Q: The target is lysozyme inhibitor LprI-like N-terminal domain-containing protein: MKSMAWLILATLAFGAHAADEEGSSPCDNAETEQQNYDCAVDNRKTAERELSASFDDLLSQVGDKYKGEPAKLNELKKRLTDAENLWKQLRDADCKVETFDQKPGKAFDTAQNNCIAQRSDDRSEYLQSLGLQDGEAEPE

The starting minibinder is: GLSESQKYALKRLAKKYVKKYGSVTPEEFEELFQFLKEEAEKIPSEDIEAFVEAYVKRMLEEKRAQ

Backbone model:
Amino acid sequence: MKSMAWLILATLAFGAHAADEEGSSPCDNAETEQQNYDCAVDNRKTAERELSASFDDLLSQVGDKYKGEPAKLNELKKRLTDAENLWKQLRDADCKVETFDQKPGKAFDTAQNNCIAQRSDDRSEYLQSLGLQDGEAEPE
Amino acid sequence: GLSESQKYALKRLAKKYVKKYGSVTPEEFEELFQFLKEEAEKIPSEDIEAFVEAYVKRMLEEKRAQ
Repeated sequence: MKSMAWLILATLAFGAHAADEEGSSPCDNAETEQQNYDCAVDNRKTAERELSASFDDLLSQVGDKYKGEPAKLNELKKRLTDAENLWKQLRDADCKVETFDQKPGKAFDTAQNNCIAQRSDDRSEYLQSLGLQDGEAEPE
Repeated sequence: GLSESQKYALKRLAKKYVKKYGSVTPEEFEELFQFLKEEAEKIPSEDIEAFVEAYVKRMLEEKRAQ
């Protein structure tokens, strides 16, 4: 049976191109549409990893600041977590808006991944700035 | 030239090494990024990260010496 959903799962054999990235950067060569897509996927994965790290670092700083005040700590952690989850939903929705005119296929997926990467990096900077404002730490 | 994805990856590398070796204003960063986009077209893609690191490190060291 050749359902369109399973044609996309058959292109998960292209998901094996993540294994093709073994030992080289996907952004080293982006002359083809496939290579540009692979680079965009890597951009997103890297940006989302940095976002997770920035969020975890902020929670750690909050933990240090409020370690003697567990009720305040728990409430602020809840607010930060709720805001992050809502923000991720907004990010994904905004990227669908930004790519509205992209034709279906690799061009659309490439634009989506790069949009998600850019917005995730912008969010990371925001989260890092929250830590600096709270901590009064030296910039670095 | 560079694809759109490669331009974004280059921007990420520039931010990474500016942060590692110092800081720049947003205006200085844009100037750096435009320069790096031009130079990256002349360099084999596999050498771009090493070039960006070396250039940014030298640029920021020279800035501090002034």

A: All structures and binding outcomes here are computed predictions, not measurements.

Q: Binder Gln6, in helix 1, hydrogen-bonds to the backbone of target Cys27 and rests against Ala30. I claim Q6N improves on the starting design. Agree or disagree?

A: Disagree; it is predicted to bind worse, with no reliable placement on the target. Asparagine keeps the amide but is one carbon shorter, so it may not reach that backbone.

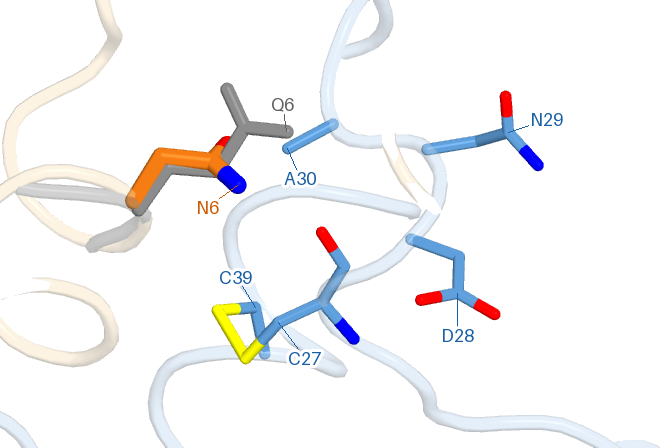
Q6N is overlaid on the earlier pose near target Cys27 and Ala30, with the old side chain gray, the new one orange and target residues blue. Only one of the repeated predictions is pictured each time, with dashes for its possible hydrogen bonds; some don't hold up in repeat predictions, and the text doesn't count them.

Q: Binder Ser3, in a loop, hydrogen-bonds to target Asn36. Does S3N make a weaker binder?

A: No, predicted binding is essentially unchanged. The pose shifts, and Asn3 keeps that bond, leans on target Asn36 and bonds to the Ala30 backbone, to no evident benefit. The starting design remains the incumbent.

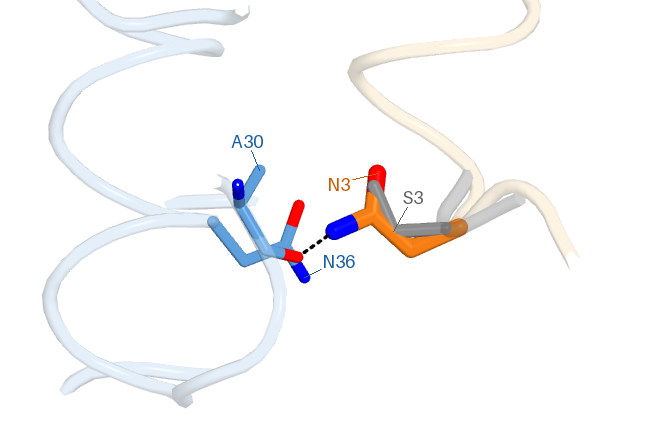
S3N is shown with target Ala30 and Asn36.

Q: In helix 1, binder Tyr8 lies against target Asn43, Ala117 and Gln118, hydrogen-bonding to Asp121 and the Ala117 backbone. Does Y8Q leave affinity intact?

A: Predicted affinity actually increases, making this mutant the incumbent. Gln8 still touches target Asn43 and Gln118 and hydrogen-bonds to the latter. Binder Lys11 gains a bond to target Gln118, binder Arg12 one to the target's Asn43 backbone, and binder Lys15 a salt bridge to target Asp122. A slimmer side chain may let the helix settle better.

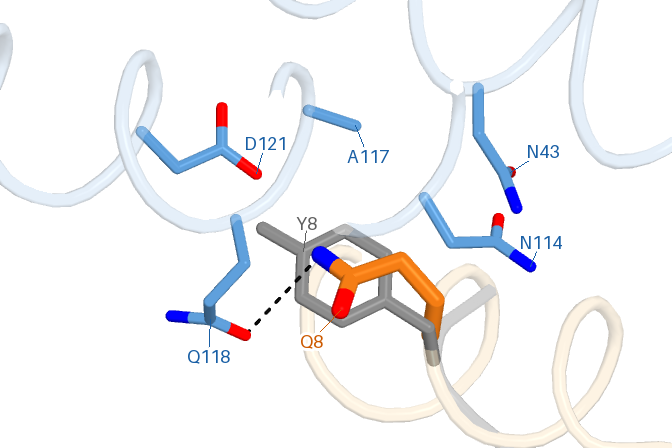
Y8Q is shown with target Asn43, Ala117, Gln118 and Asp121.

Q: Binder Ser5, in helix 1, hydrogen-bonds with target Asn36, Asn43 and Asn114 and nestles against Cys39 and Ala40. Would S5K bind better or worse than the incumbent?

A: Far worse, by prediction, and no dependable pose emerges. Lysine is probably too long for this snug polar site.

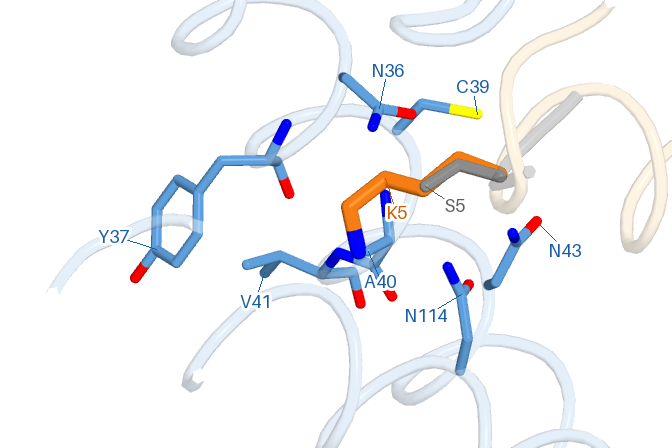
S5K is overlaid on the earlier pose near target Asn36, Asn43 and Asn114.

Q: Binder Glu49, in helix 3, has no lasting target contact. I claim E49I binds better. Agree or disagree?

A: Disagree; predicted binding is far worse. Ile49 meets target Cys27, but the pose shifts, separating binder Ser45 from target Asp28 and breaking binder Lys11's bond to target Gln118. The new hydrophobic contact may pull the binder out of position.

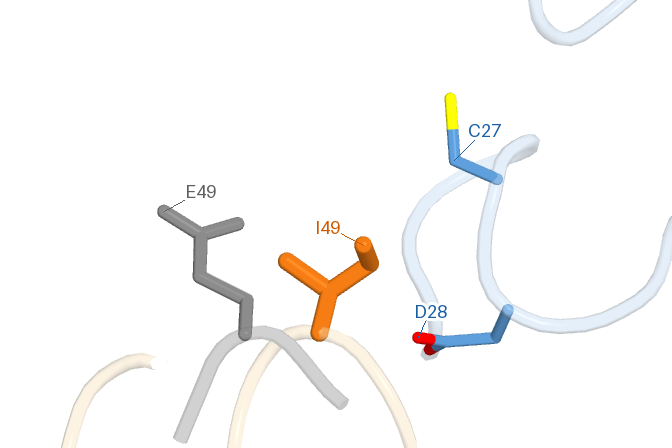
E49I is shown near target Cys27 and Asp28, with the old binder overlaid on the new pose.

Q: Binder Asp47, in a loop, also lacks a steady partner. Does D47E weaken binding?

A: No, computed binding is about the same. Glu47 finds no partner either, although the pose shifts and binder Lys11 loses its bond to target Gln118.

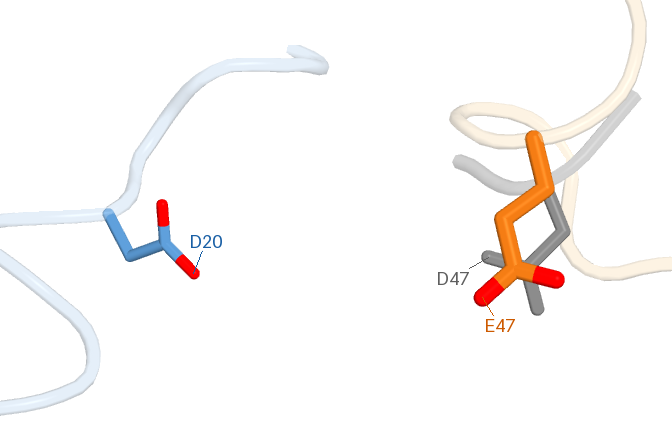
D47E is shown with target Asp20.

Q: Back to binder Ser5 and its bonds with target Asn36, Asn43 and Asn114. Does S5N leave affinity intact?

A: No, predicted affinity drops sharply, and the pose is uncertain. Even a modestly larger polar residue fares badly, suggesting that space is the constraint.

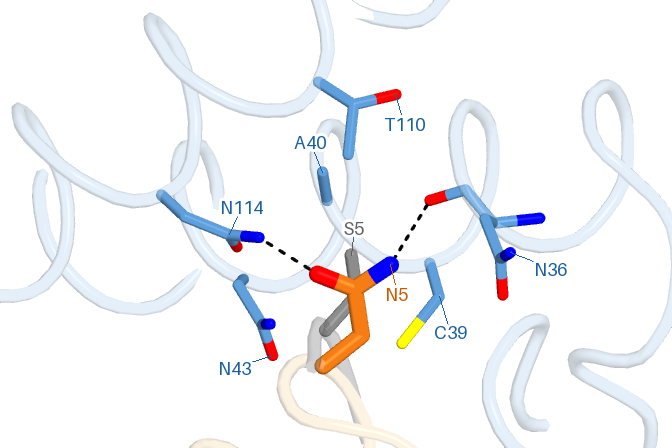
S5N is shown with target Asn36, Asn43 and Asn114.

Q: Binder Lys19, in helix 1, hydrogen-bonds to target Gln128. Would K19S bind better or worse?

A: Neither; the prediction is about the same. Ser19 loses the contact, so that bond probably contributes little. The incumbent keeps lysine.

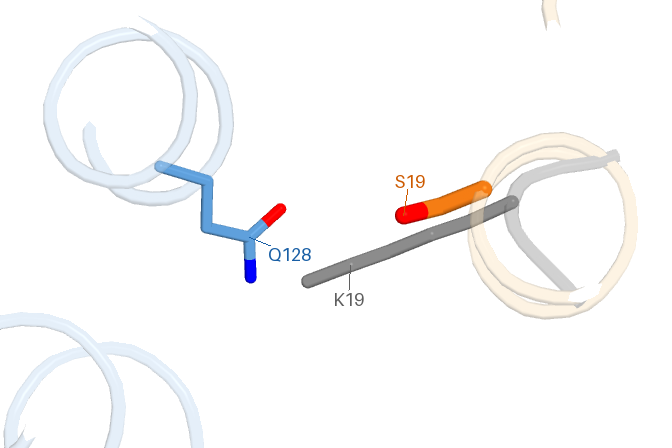
K19S is shown with target Gln128.

Q: Binder Ser45, in a loop, touches target Asp28 and hydrogen-bonds to its backbone. I claim S45G binds better. Agree or disagree?

A: Agree, it is predicted to bind better, and S45G joins Y8Q in the incumbent. The pose shifts and Gly45 only grazes target Asp28. Contacts alone don't explain the gain; glycine may permit a more comfortable loop shape.

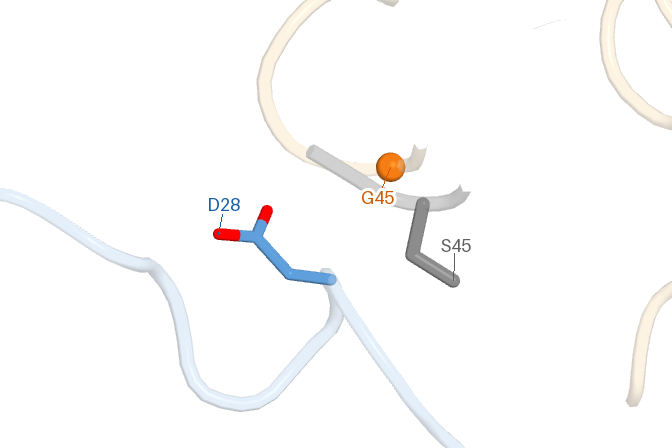
S45G is shown with target Asp28.

Q: Binder Arg58, in helix 3, makes no consistent target contact. Does R58K weaken binding?

A: No, modelled binding is unchanged. Lys58 keeps the positive charge and likewise has no steady partner. The mutation isn't kept.

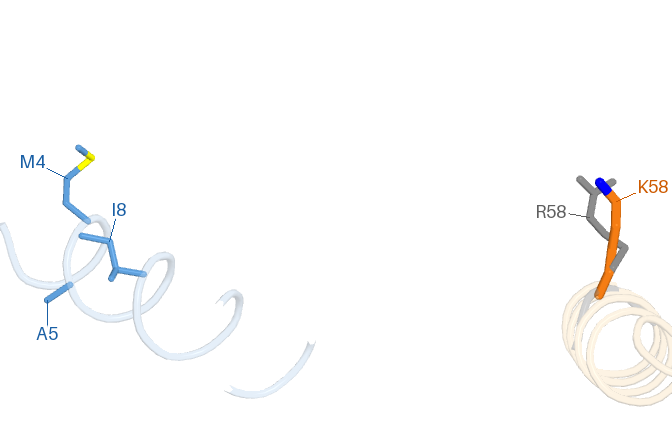
R58K is shown with target Met4, Ala5 and Ile8.

Q: Binder Gly45 just brushes target Asp28. Does G45T leave affinity intact?

A: No, predicted affinity falls steeply. Thr45 restores serine's contacts with target Asp28, including the hydrogen bond, but its branched side chain may restrict the loop at a greater cost.

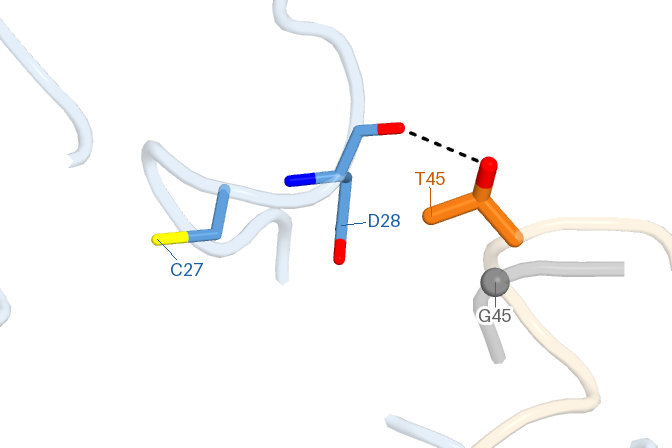
G45T is shown with target Cys27 and Asp28.

Q: In that loop, binder Glu46 sits near target Asp28, both negatively charged. Would E46G bind better or worse?

A: Neither, by prediction, so the incumbent stands. Gly46 hardly contacts target Asp28, while binder Phe35 and Glu39 now meet target Trp6. Removing this likely repulsion brings no net gain.

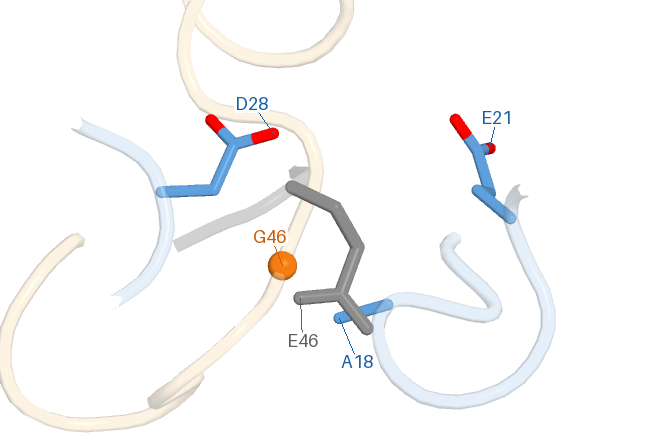
E46G is shown with target Ala18, Glu21 and Asp28.

Q: Binder Arg12, in helix 1, forms a salt bridge with target Asp121, touches Thr46 and bonds to the Asn43 backbone. I claim R12M binds better. Agree or disagree?

A: Disagree; it is expected to bind far worse and cannot be placed confidently. Methionine offers length without arginine's charge or hydrogen-bond donors, which probably anchor this stretch.

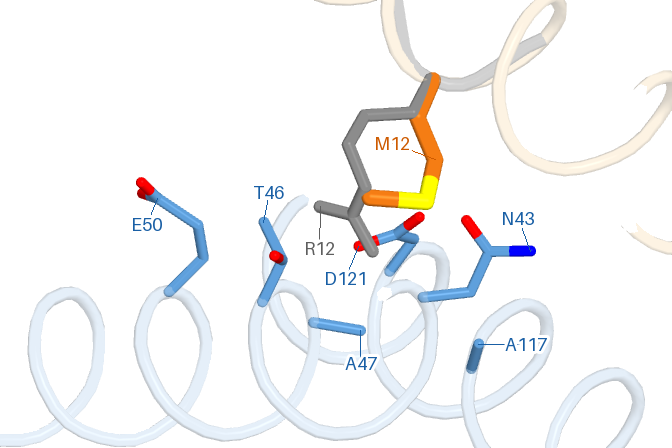
R12M is overlaid on the earlier pose near target Asn43, Thr46 and Asp121.

Q: Take binder Gly45 again, with its slight touch on target Asp28. Does G45W make a weaker binder?

A: Yes, weaker in the prediction. Trp45 lies against target Cys27 and Asp28 in a shifted pose. Binder Gln8 gains contact with target Asn114, but binder Ala9 loses target Cys27. Since the smaller threonine costs more, backbone freedom may matter more than size.

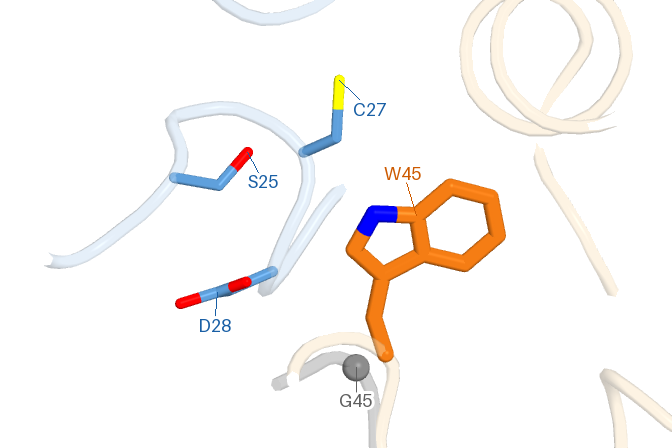
G45W is shown with target Ser25, Cys27 and Asp28.

Q: Binder Gln8 rests against target Asn43 and Gln118. Does Q8K leave affinity intact?

A: No, computed affinity drops greatly. In a different pose, Lys8 touches target Glu50 and forms a salt bridge with Asp121. The added charge may draw the helix away from a better fit.

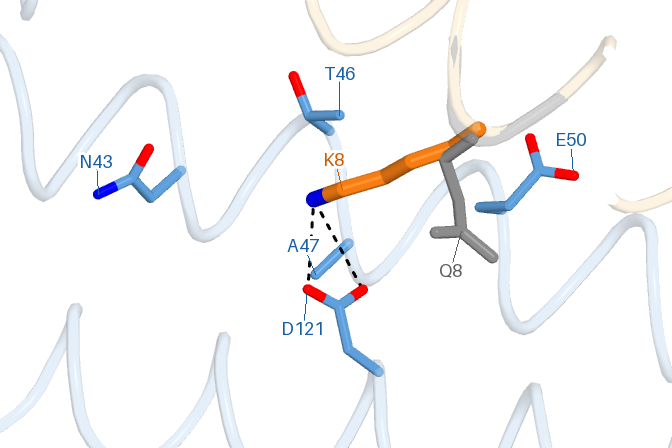
Q8K is shown near target Asn43, Glu50 and Asp121, with the old binder overlaid on the new pose.

Q: Binder Ala9, in helix 1, touches target Cys27. Would A9Y bind better or worse?

A: Better, by prediction, and the incumbent takes on A9Y. Tyr9 contacts both Ser25 and Cys27 of the target, so its ring probably covers loop surface that a methyl group cannot reach.

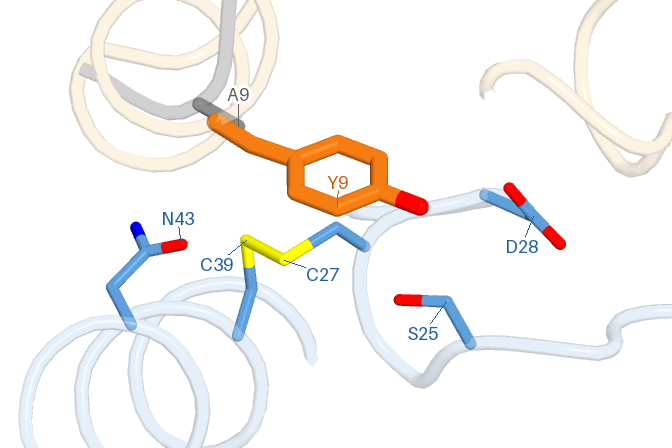
A9Y is shown with target Ser25 and Cys27.

Q: Binder Asp47 now lies near the like charge of target Asp28. I claim D47P binds better. Agree or disagree?

A: Disagree; predicted binding is about equal, and it isn't kept. Pro47 skims target Gly23 and Asp28, and binder Glu62 meets target Trp6. Again, removing a loop charge yields no clear benefit.

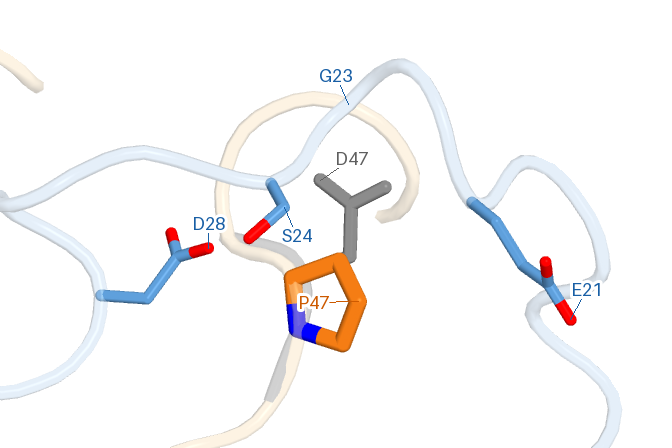
D47P is shown with target Gly23 and Asp28.

Q: With binder Asp47 still beside target Asp28, does D47E weaken this incumbent?

A: Yes, it is predicted to be weaker. Glu47 has no stable contact, and the pose shifts, costing binder Gly45 and Ile48 the backbone hydrogen bonds they make to target Asp28 in the incumbent, along with Ile48's packing there. This mutation is neutral in the earlier background, so its cost probably depends on how the loop sits.

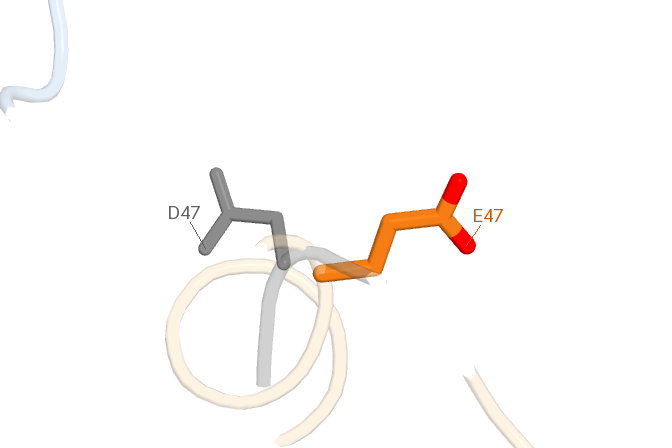
D47E is shown with the old binder overlaid on the new pose and no target residue close enough to draw.

Q: Which design is best overall?

A: The one carrying Y8Q, A9Y and S45G, with a confidently modelled interface and far better predicted binding than the start: GLSESQKQYLKRLAKKYVKKYGSVTPEEFEELFQFLKEEAEKIPGEDIEAFVEAYVKRMLEEKRAQ

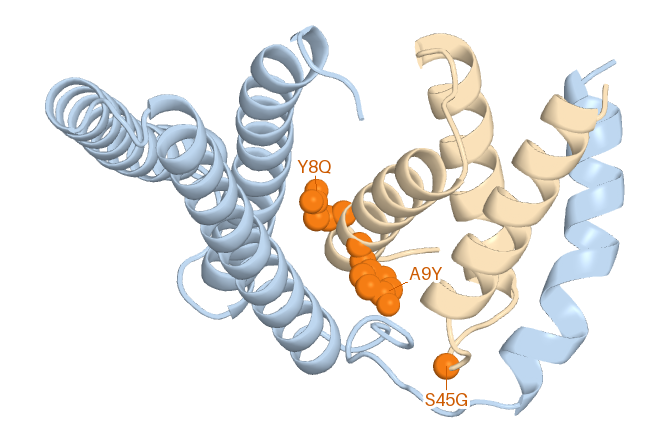
The whole complex is shown with the target pale blue, the binder pale orange and the mutated side chains as orange spheres.

Q: What does this target want from a binder?

A: The predictions favor an interface carried by binder helix 1. They prefer a small serine at 5 among the target's asparagines, a glutamine at 6 reaching the target's Cys27 backbone, and a neutral glutamine at 8 against target Asn43 and Gln118. They also favor tyrosine at 9 over target Ser25 and Cys27, and arginine at 12 beside target Asn43 and Asp121. In the binder's loop, glycine is preferred at 45, where the backbone meets target Asp28.

They disfavor enlarging binder residue 5, shortening 6, lysine at 8, methionine at 12, a side chain at 45 and isoleucine at 49, as well as glutamate at 47 in the best design. An added contact does not assure better predicted binding, especially when it disturbs others.